# Reshaping a nanobody against an Acidocella thioesterase

The starting design is a nanobody (VHH) that lies along a helix near the C-terminus of its target, a thioesterase superfamily protein from Acidocella.

Target sequence: MQLSDFPLKSHDKIRYSDVDRQGHVNNAVFVTYLETARTDLLEQIVPGFWDSAYGIVAARLELDYRAELFWPGIVETGTALASIGRTSMVIEQAMFQEGRLVAQAKTVLVLIDAKTHKPVPVPDDLRAKLMAFVRPSA

Starting nanobody: QVQLVESGGGLVQAGGSLRLSCVVSGSYGEKSAVGWYRQAPGKQRELVAAINSGGRTYYVDSVKGRFTISKDNAKKTVYLQMNSLKPEDTADYFCNLYSVLPGALEVWGQGTQVTVSS

Modelled complex:
């Protein structure tokens, strides 16, 4: 698994405050890097999404820690859609430091109405754009 | 410069078939999707079908089982096979390319008219 396997790429700068007493990035901070990648990419896909009638909530996160992440440096995150359901999307992400795989994640996101916070179907126009980031089968 | 040229529209009787073509020229990102949209007079443009670079397809409910989207990568062409046409399929049909490069790229074609007579 390599960063180049992902259709969407982003990065984040590792902060000195992200490091725990053991000298590597605290595992809880990995979630923040994953969220930054997803939110940045959604803004690129649909400019102005965060001012729209829609919102996104995470319903589930599965996170595998593969190696330690170190300061100073950056983390690079690859993001892909695994599937697009009626109201939900399954996101696959992997985090790397200098080519070394440090984490893998699978996230279920649910599209909601921003006012009612109830799940809503993914609109056809949004679905068509998101398809560009769905991985090929196999 | 990326350009999209639609063709294959025309007049057809209800129950008939047409195949639309969208030729995509120029360079764009490997991760992309092509959609066919339609716009009937006085209505908003709506998605009909889409296909991504990996061959995954999507159809709106009103065309499922009647329309088939496909592509020929060698010819850089996306097809919409429209079978069992109905008068309500009458519209201008447009292809749309959405591609990821540094920043999103979206390009529309000029459209091709489909008229289905009863």

Numbering runs sequentially along each chain, without an antibody scheme. The structures and binding effects are all model predictions, and experiments might show otherwise.

The target helix presents D124, R127, A128, K129, M131, A132 and F133. The nanobody covers it with A33 from CDR1, framework L47, N52 and Y58 from CDR2, and Y98, V100 and E106 from CDR3. CDR2 also follows the target's tail at V134 and R135, while CDR1 reaches the target's P7 and CDR3 its I45. Each mutant is built on the running best and compared with it.

## G54Y and V100Y

In CDR2, G54 grazes the target's P136; in CDR3, V100 rests on its F133. With tyrosine at both, predicted binding is stronger, and this becomes the running best. Y54 lies along the target's V134, R135 and P136, while Y100 keeps F133, reaches L8 and Q44, and hydrogen-bonds to Q44. Both rings probably cover surface that the smaller residues left exposed.

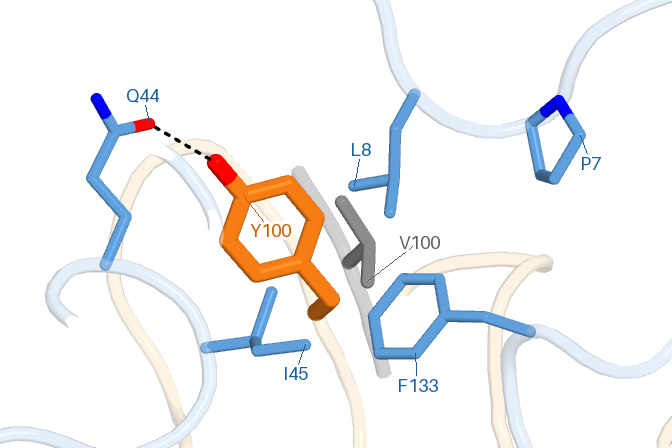
V100Y beside target L8, Q44 and F133, with the old side chain gray, the new one orange and target residues blue. Here and below, any dashes link polar atoms that lie close in one sampled model; the discussion ignores those that don't recur across predictions.

## K31I and A104L

K31 in CDR1 lies against the target's P7 and F133, and A104 in CDR3 against its P47. The pair strengthens predicted binding and is carried forward. I31 adds the target's A132, and L104 stays on P47. These nonpolar patches plausibly favor larger hydrophobic surfaces, though the two effects cannot be separated.

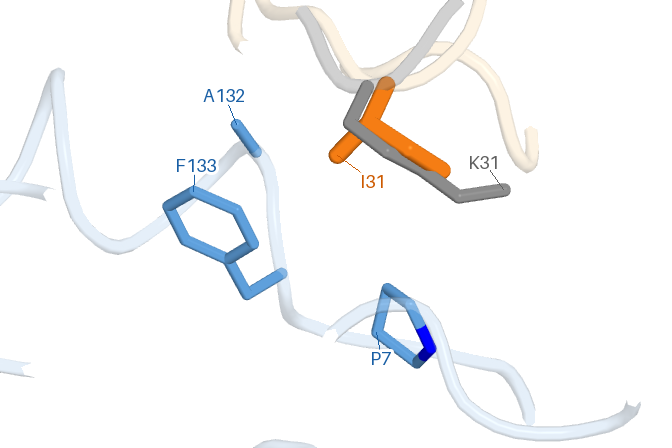
K31I with target P7, A132 and F133.

## S32D, Y54H, Y100Q and E106R

The binder's S32 skims target A132, Y54 covers the tail, Y100 contacts L8, Q44, I45 and F133, and E106 forms a salt bridge with K129. Predicted binding is much weaker, and no reliable pose emerges. Losing both tyrosines and putting a positive charge near the target's K129 could each contribute.

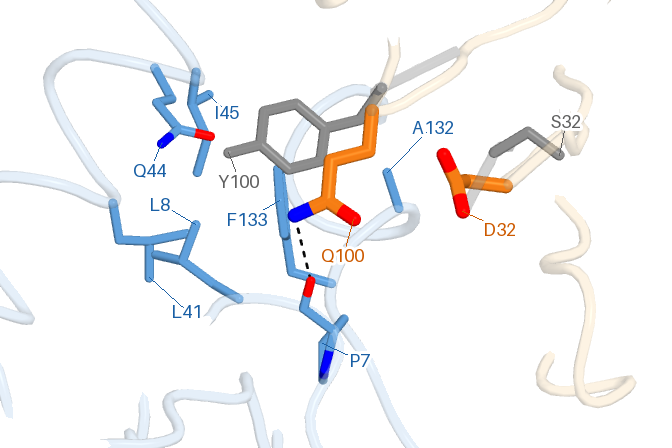
Y100Q and S32D near target Q44, I45, A132 and F133.

## Y98I and L101S

In CDR3, Y98 hydrogen-bonds to the target's I45 backbone and touches K129, A132 and F133; L101 has no consistent partner. Predicted binding is essentially unchanged, so the running best stands. I98 retains only K129, and the binder's E106 loses its salt bridge. Both that bridge and the ring at 98 appear dispensable here.

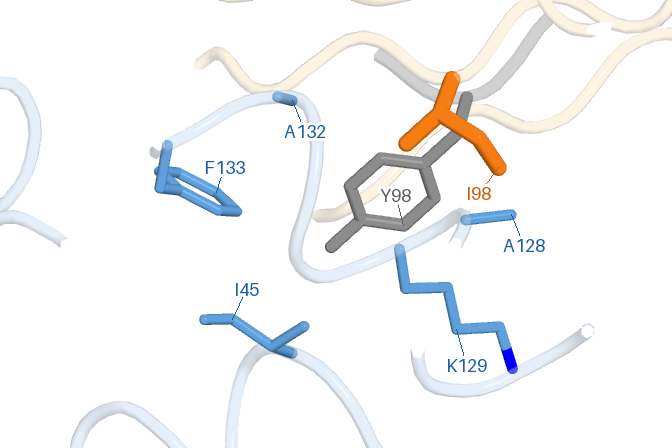
Y98I among target I45, K129, A132 and F133.

## N52D and Y98I

The binder's N52 hydrogen-bonds to the backbone of target M131 and V134, and Y98 spans I45 and the helix. This mutant has far weaker predicted binding and no dependable pose. Since Y98I was tolerated alongside L101S, suspicion falls on N52D: aspartate cannot donate hydrogen bonds as asparagine does, and its charge would suit the carbonyls at a helix end poorly.

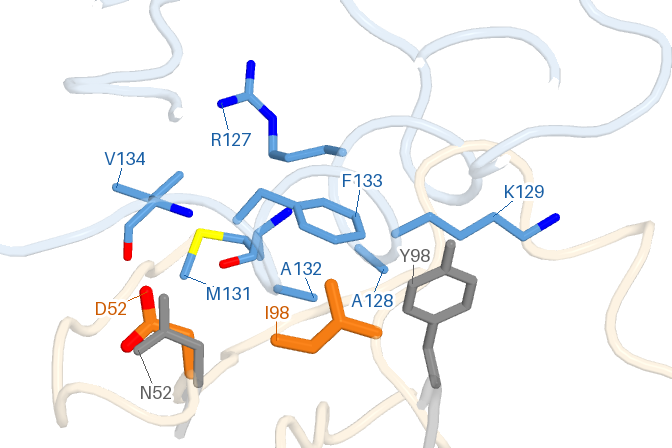
Y98I and N52D, laid onto the earlier pose, with target K129, M131 and V134.

## R56K and Y98W

In CDR2, R56 touches the target's V134 and hydrogen-bonds to the R135 backbone; Y98 bonds to the I45 backbone. Much weaker predicted binding follows. K56 and W98 keep their packing partners but lose those hydrogen bonds, and the binder's Y100 leaves I45. The bulky indole may crowd its neighbor, but the contacts do not settle it.

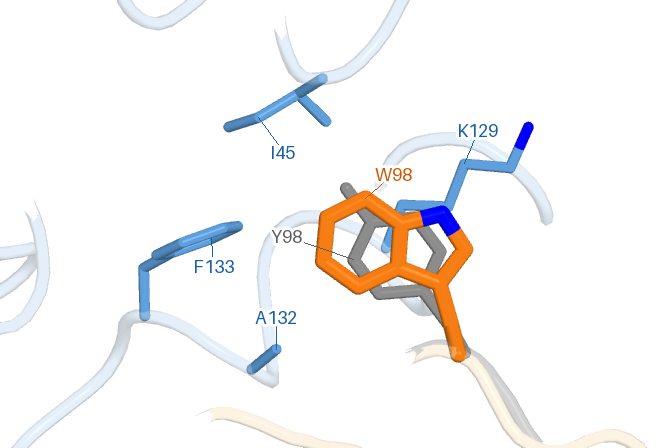
Y98W with target I45, K129, A132 and F133.

## S32F, Y58K, Y98I and Y100L

The binder's S32 sits near target A132, Y58 lies on R127 and M131, and Y98 and Y100 share F133. Predicted binding weakens sharply, leaving no trustworthy pose. Three interface tyrosines disappear together, and K58 would bring like charge toward the target's R127.

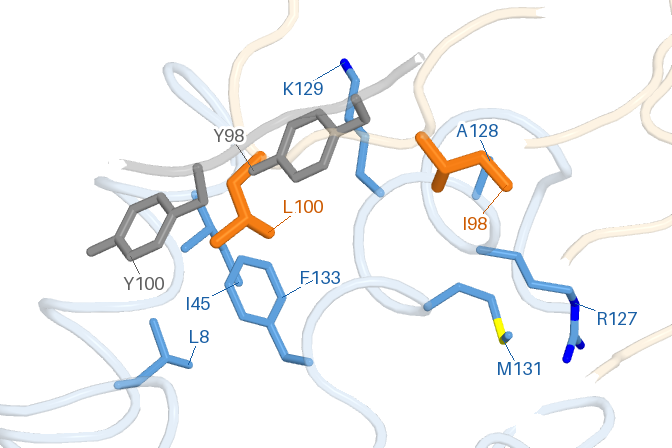
Y100L and Y98I, laid onto the earlier pose, near target I45, K129 and F133.

## S32Y, A33V, Y98I and Y100F

In CDR1, S32 brushes target A132 and A33 sits on M131 and A132; in CDR3, both tyrosines contact I45 and F133. Predicted binding holds about level, and the mutant is not kept. Y32 still only brushes A132, and V33 keeps alanine's partners. I98 shifts to A128, while F100 covers I45, K129, A132 and F133, so its ring may compensate for the one lost at 98.

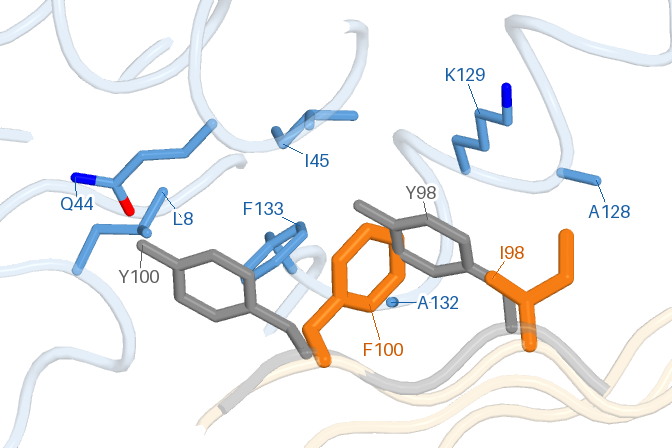
Y100F and Y98I with target I45, A128, K129, A132 and F133.

## S32L and A50L

The binder's S32 and A50 make only glancing contact, with target A132 and M131 respectively. Two leucines make predicted binding much weaker. L32 gains F133 and L50 packs against A128 and M131, but the binder's I31 loses its hold on P7, A132 and F133. The added bulk seems to displace an existing fit.

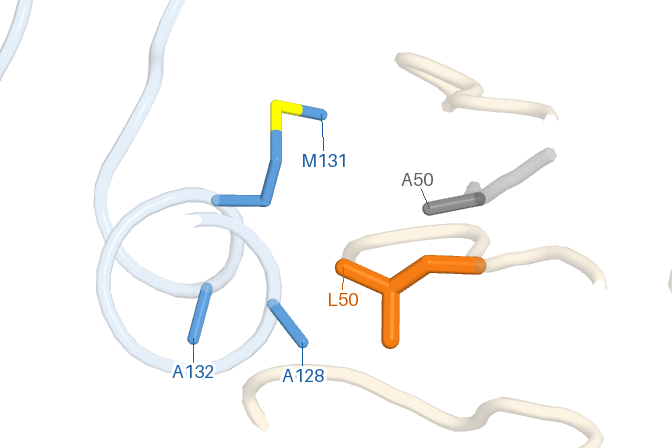
A50L facing target A128, M131 and A132.

## A33L and Y100V

The binder's A33 faces target M131 and A132, and Y100 reaches from F133 to L8 and Q44. Here predicted binding is far weaker. L33 adds A128, whereas V100 gives up L8, I45 and the Q44 hydrogen bond. The binder's L47 also loses a backbone hydrogen bond to D124. Leucine may prop the helix away while valine underfills its site.

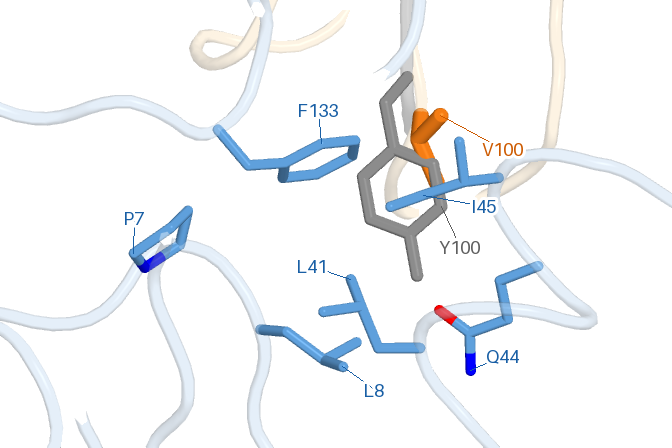
Y100V near target L8, Q44, I45 and F133.

## A33T, R56I, Y98I and G103R

The binder's A33 contacts the target helix, R56 the tail, and Y98 both the helix and I45; G103 in CDR3 has no regular partner. Predicted binding is stronger, giving a new running best. T33 keeps alanine's packing and hydrogen-bonds to the backbone of target A128 and A132, which plausibly makes a hydroxyl useful here. I56 packs against the nonpolar V134 and P136. I98 settles on A128 and K129, and Y100 trades its Q44 hydrogen bond for the one to the I45 backbone that Y98 used to make. R103 finds no lasting contact. No single substitution can be credited.

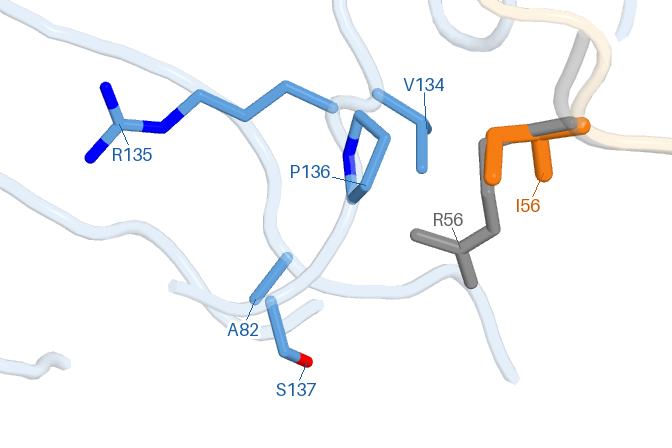
R56I alongside target V134, R135 and P136.

## I31V, T33W, Y58N and L104E

The binder's I31 touches target A132 and F133, T33 bonds to the helix backbone, Y58 covers R127 and M131, and L104 meets P47 and K129. The result is much weaker predicted binding, without a credible pose. Tryptophan is probably too large for position 33, although the polar replacements at 58 and 104 may hurt too.

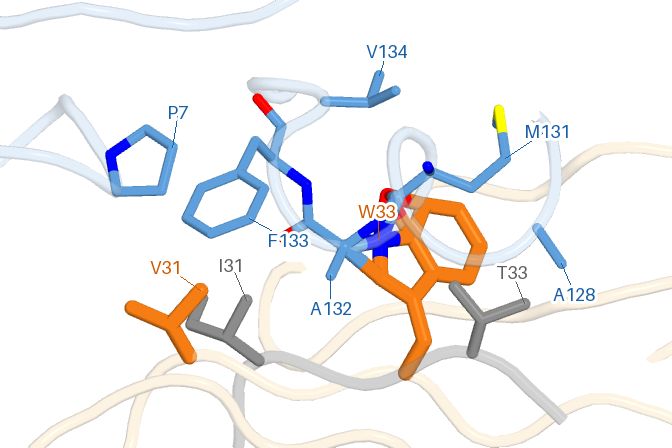
T33W and I31V near target M131, A132 and F133.

## S32L and Y54L

The binder's S32 lies at the edge of target A132, and Y54 stretches from V134 to P136. Predicted binding is weaker. L32 gains nothing, L54 holds only R135, and Y100 loses its hydrogen bond to the target's I45. Leucine apparently covers the tail less well than a flat ring.

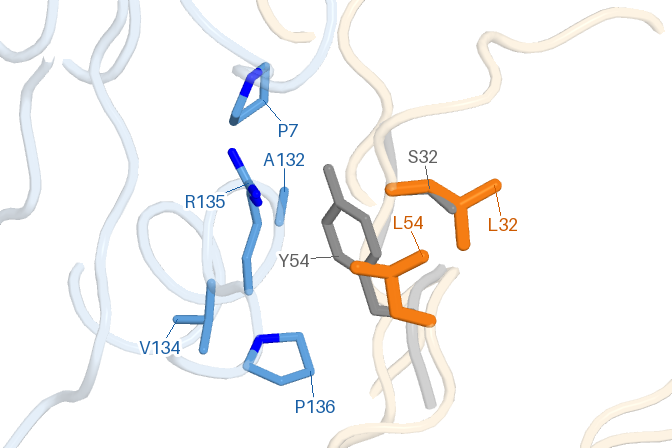
Y54L and S32L with target A132, V134, R135 and P136.

## S32I, I51M, Y58E and Y100I

The binder's S32 and I51 graze target A132 and M131, Y58 lies over R127 and M131, and Y100 links I45 to the helix. Together the substitutions weaken predicted binding. E58 forms a salt bridge with R127, but I32 and M51 add nothing, and I100 touches only K129 and F133. The new charge pair seems insufficient to offset two lost rings.

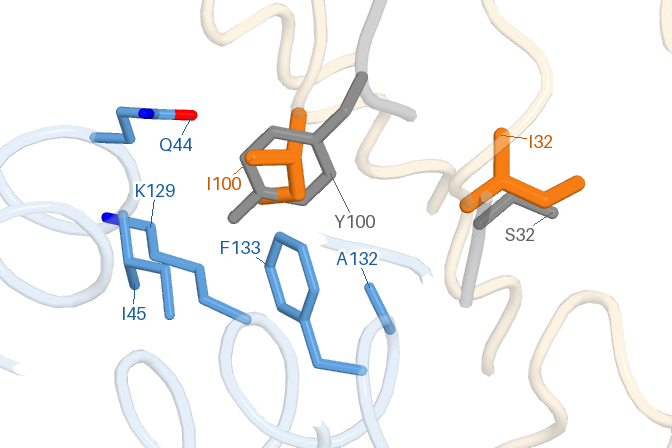
Y100I and S32I near target I45, K129, A132 and F133.

## I31V, T33V, Y54G and Y100F

The binder's I31 rests on target A132 and F133, Y54 on the tail, and T33 and Y100 hydrogen-bond to the target backbone. This combination has weaker predicted binding. V31 and F100 pack broadly, but V33 and F100 lack hydroxyls for those bonds, and G54 leaves the tail nearly bare. Those losses likely outweigh the packing.

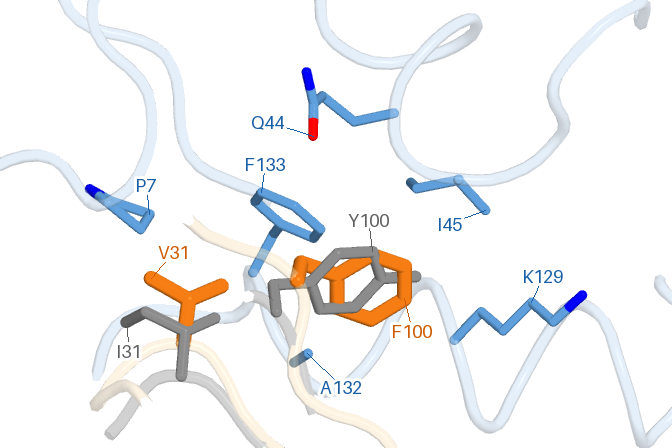
Y100F and I31V with target P7, I45, A132 and F133.

## I31V and I98E

The binder's I31 contacts target A132 and F133, and I98 contacts A128 and K129. Predicted binding becomes much weaker. V31 keeps its partners and E98 forms a salt bridge with K129, yet Y100 loses its bond to the target's I45 and Y54 slips off V134. Partly burying a carboxylate may cost more than the bridge returns.

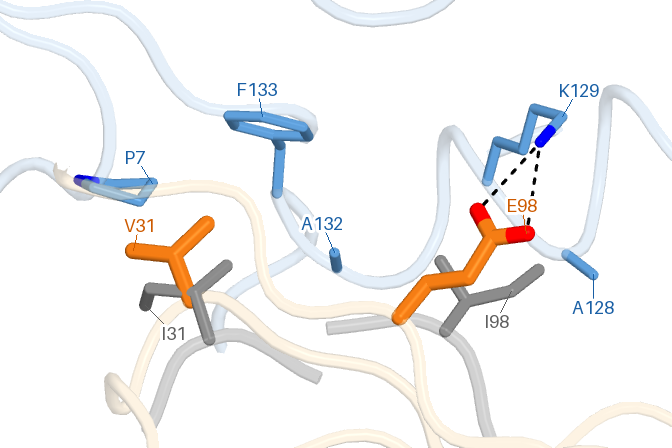
I31V and I98E with target A128, K129, A132 and F133.

## S53T and T57A

These CDR2 residues lightly touch the target, S53 at A132 and T57 at M131. Predicted binding comes out weaker. T53 has no stable contact, A57 remains marginal, and Y100 loses its hydrogen bond to the target's I45. The local contacts offer little explanation; loop shape may matter.

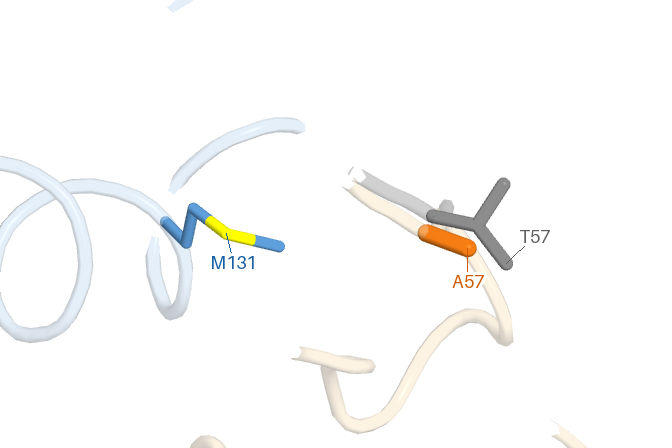
T57A near target M131.

## Y54L and L104I

The binder's Y54 covers target V134, R135 and P136, and L104 touches P47 and K129. The pair gives weaker predicted binding. L54 again keeps only R135, and I104 only P47. Seeing the same retreat in both Y54L mutants supports the inference that the tail prefers a ring.

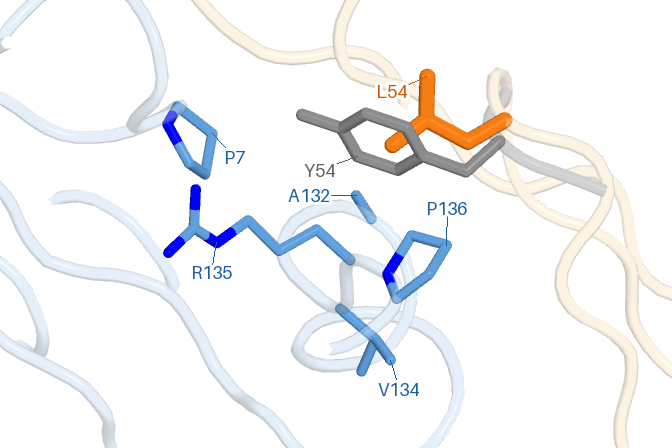
Y54L with target V134, R135 and P136.

## The final design and what the target favors

The best design overall carries K31I, A33T, G54Y, R56I, Y98I, V100Y, G103R and A104L. Its modelled interface is confident, and its predicted binding is much stronger than that of the starting design.

Final nanobody: QVQLVESGGGLVQAGGSLRLSCVVSGSYGEISTVGWYRQAPGKQRELVAAINSYGITYYVDSVKGRFTISKDNAKKTVYLQMNSLKPEDTADYFCNLISYLPRLLEVWGQGTQVTVSS

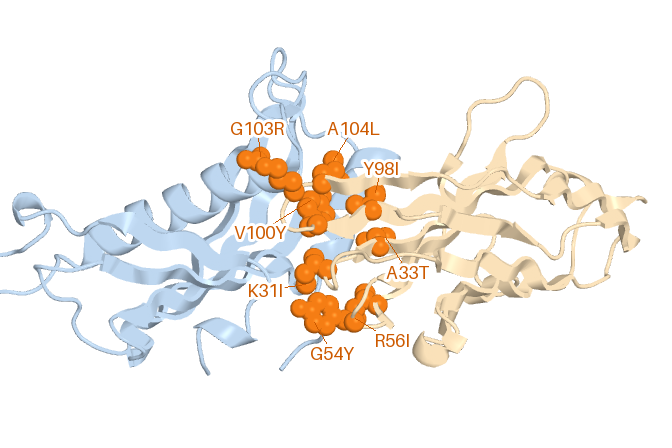
The final complex, with the target pale blue, the binder pale orange and the side chains that differ from the start as orange spheres.

The predictions favor nonpolar coverage of the target helix and tail, secured by hydrogen bonds to the backbone. On the binder, that means a small residue at 33, preferably threonine, facing target A128, M131 and A132, and asparagine at 52 bonding to M131 and V134. Tyrosines are favored at 54 on the tail, at 58 over R127 and M131, and at 100 between I45 and F133. Aliphatic side chains suit 31 on A132 and F133, 56 on V134 and P136, 98 on A128 and K129, and 104 on P47.

The predictions argue against large residues at binder positions 33 and 50, acids at 52 and 98, and nonaromatic replacements at 54, 58 and 100. No mutant that changes S32 improves on the running best, nor does any that adds a salt bridge to the target's R127 or K129. Because the substitutions always come in groups, each single-position preference remains an inference.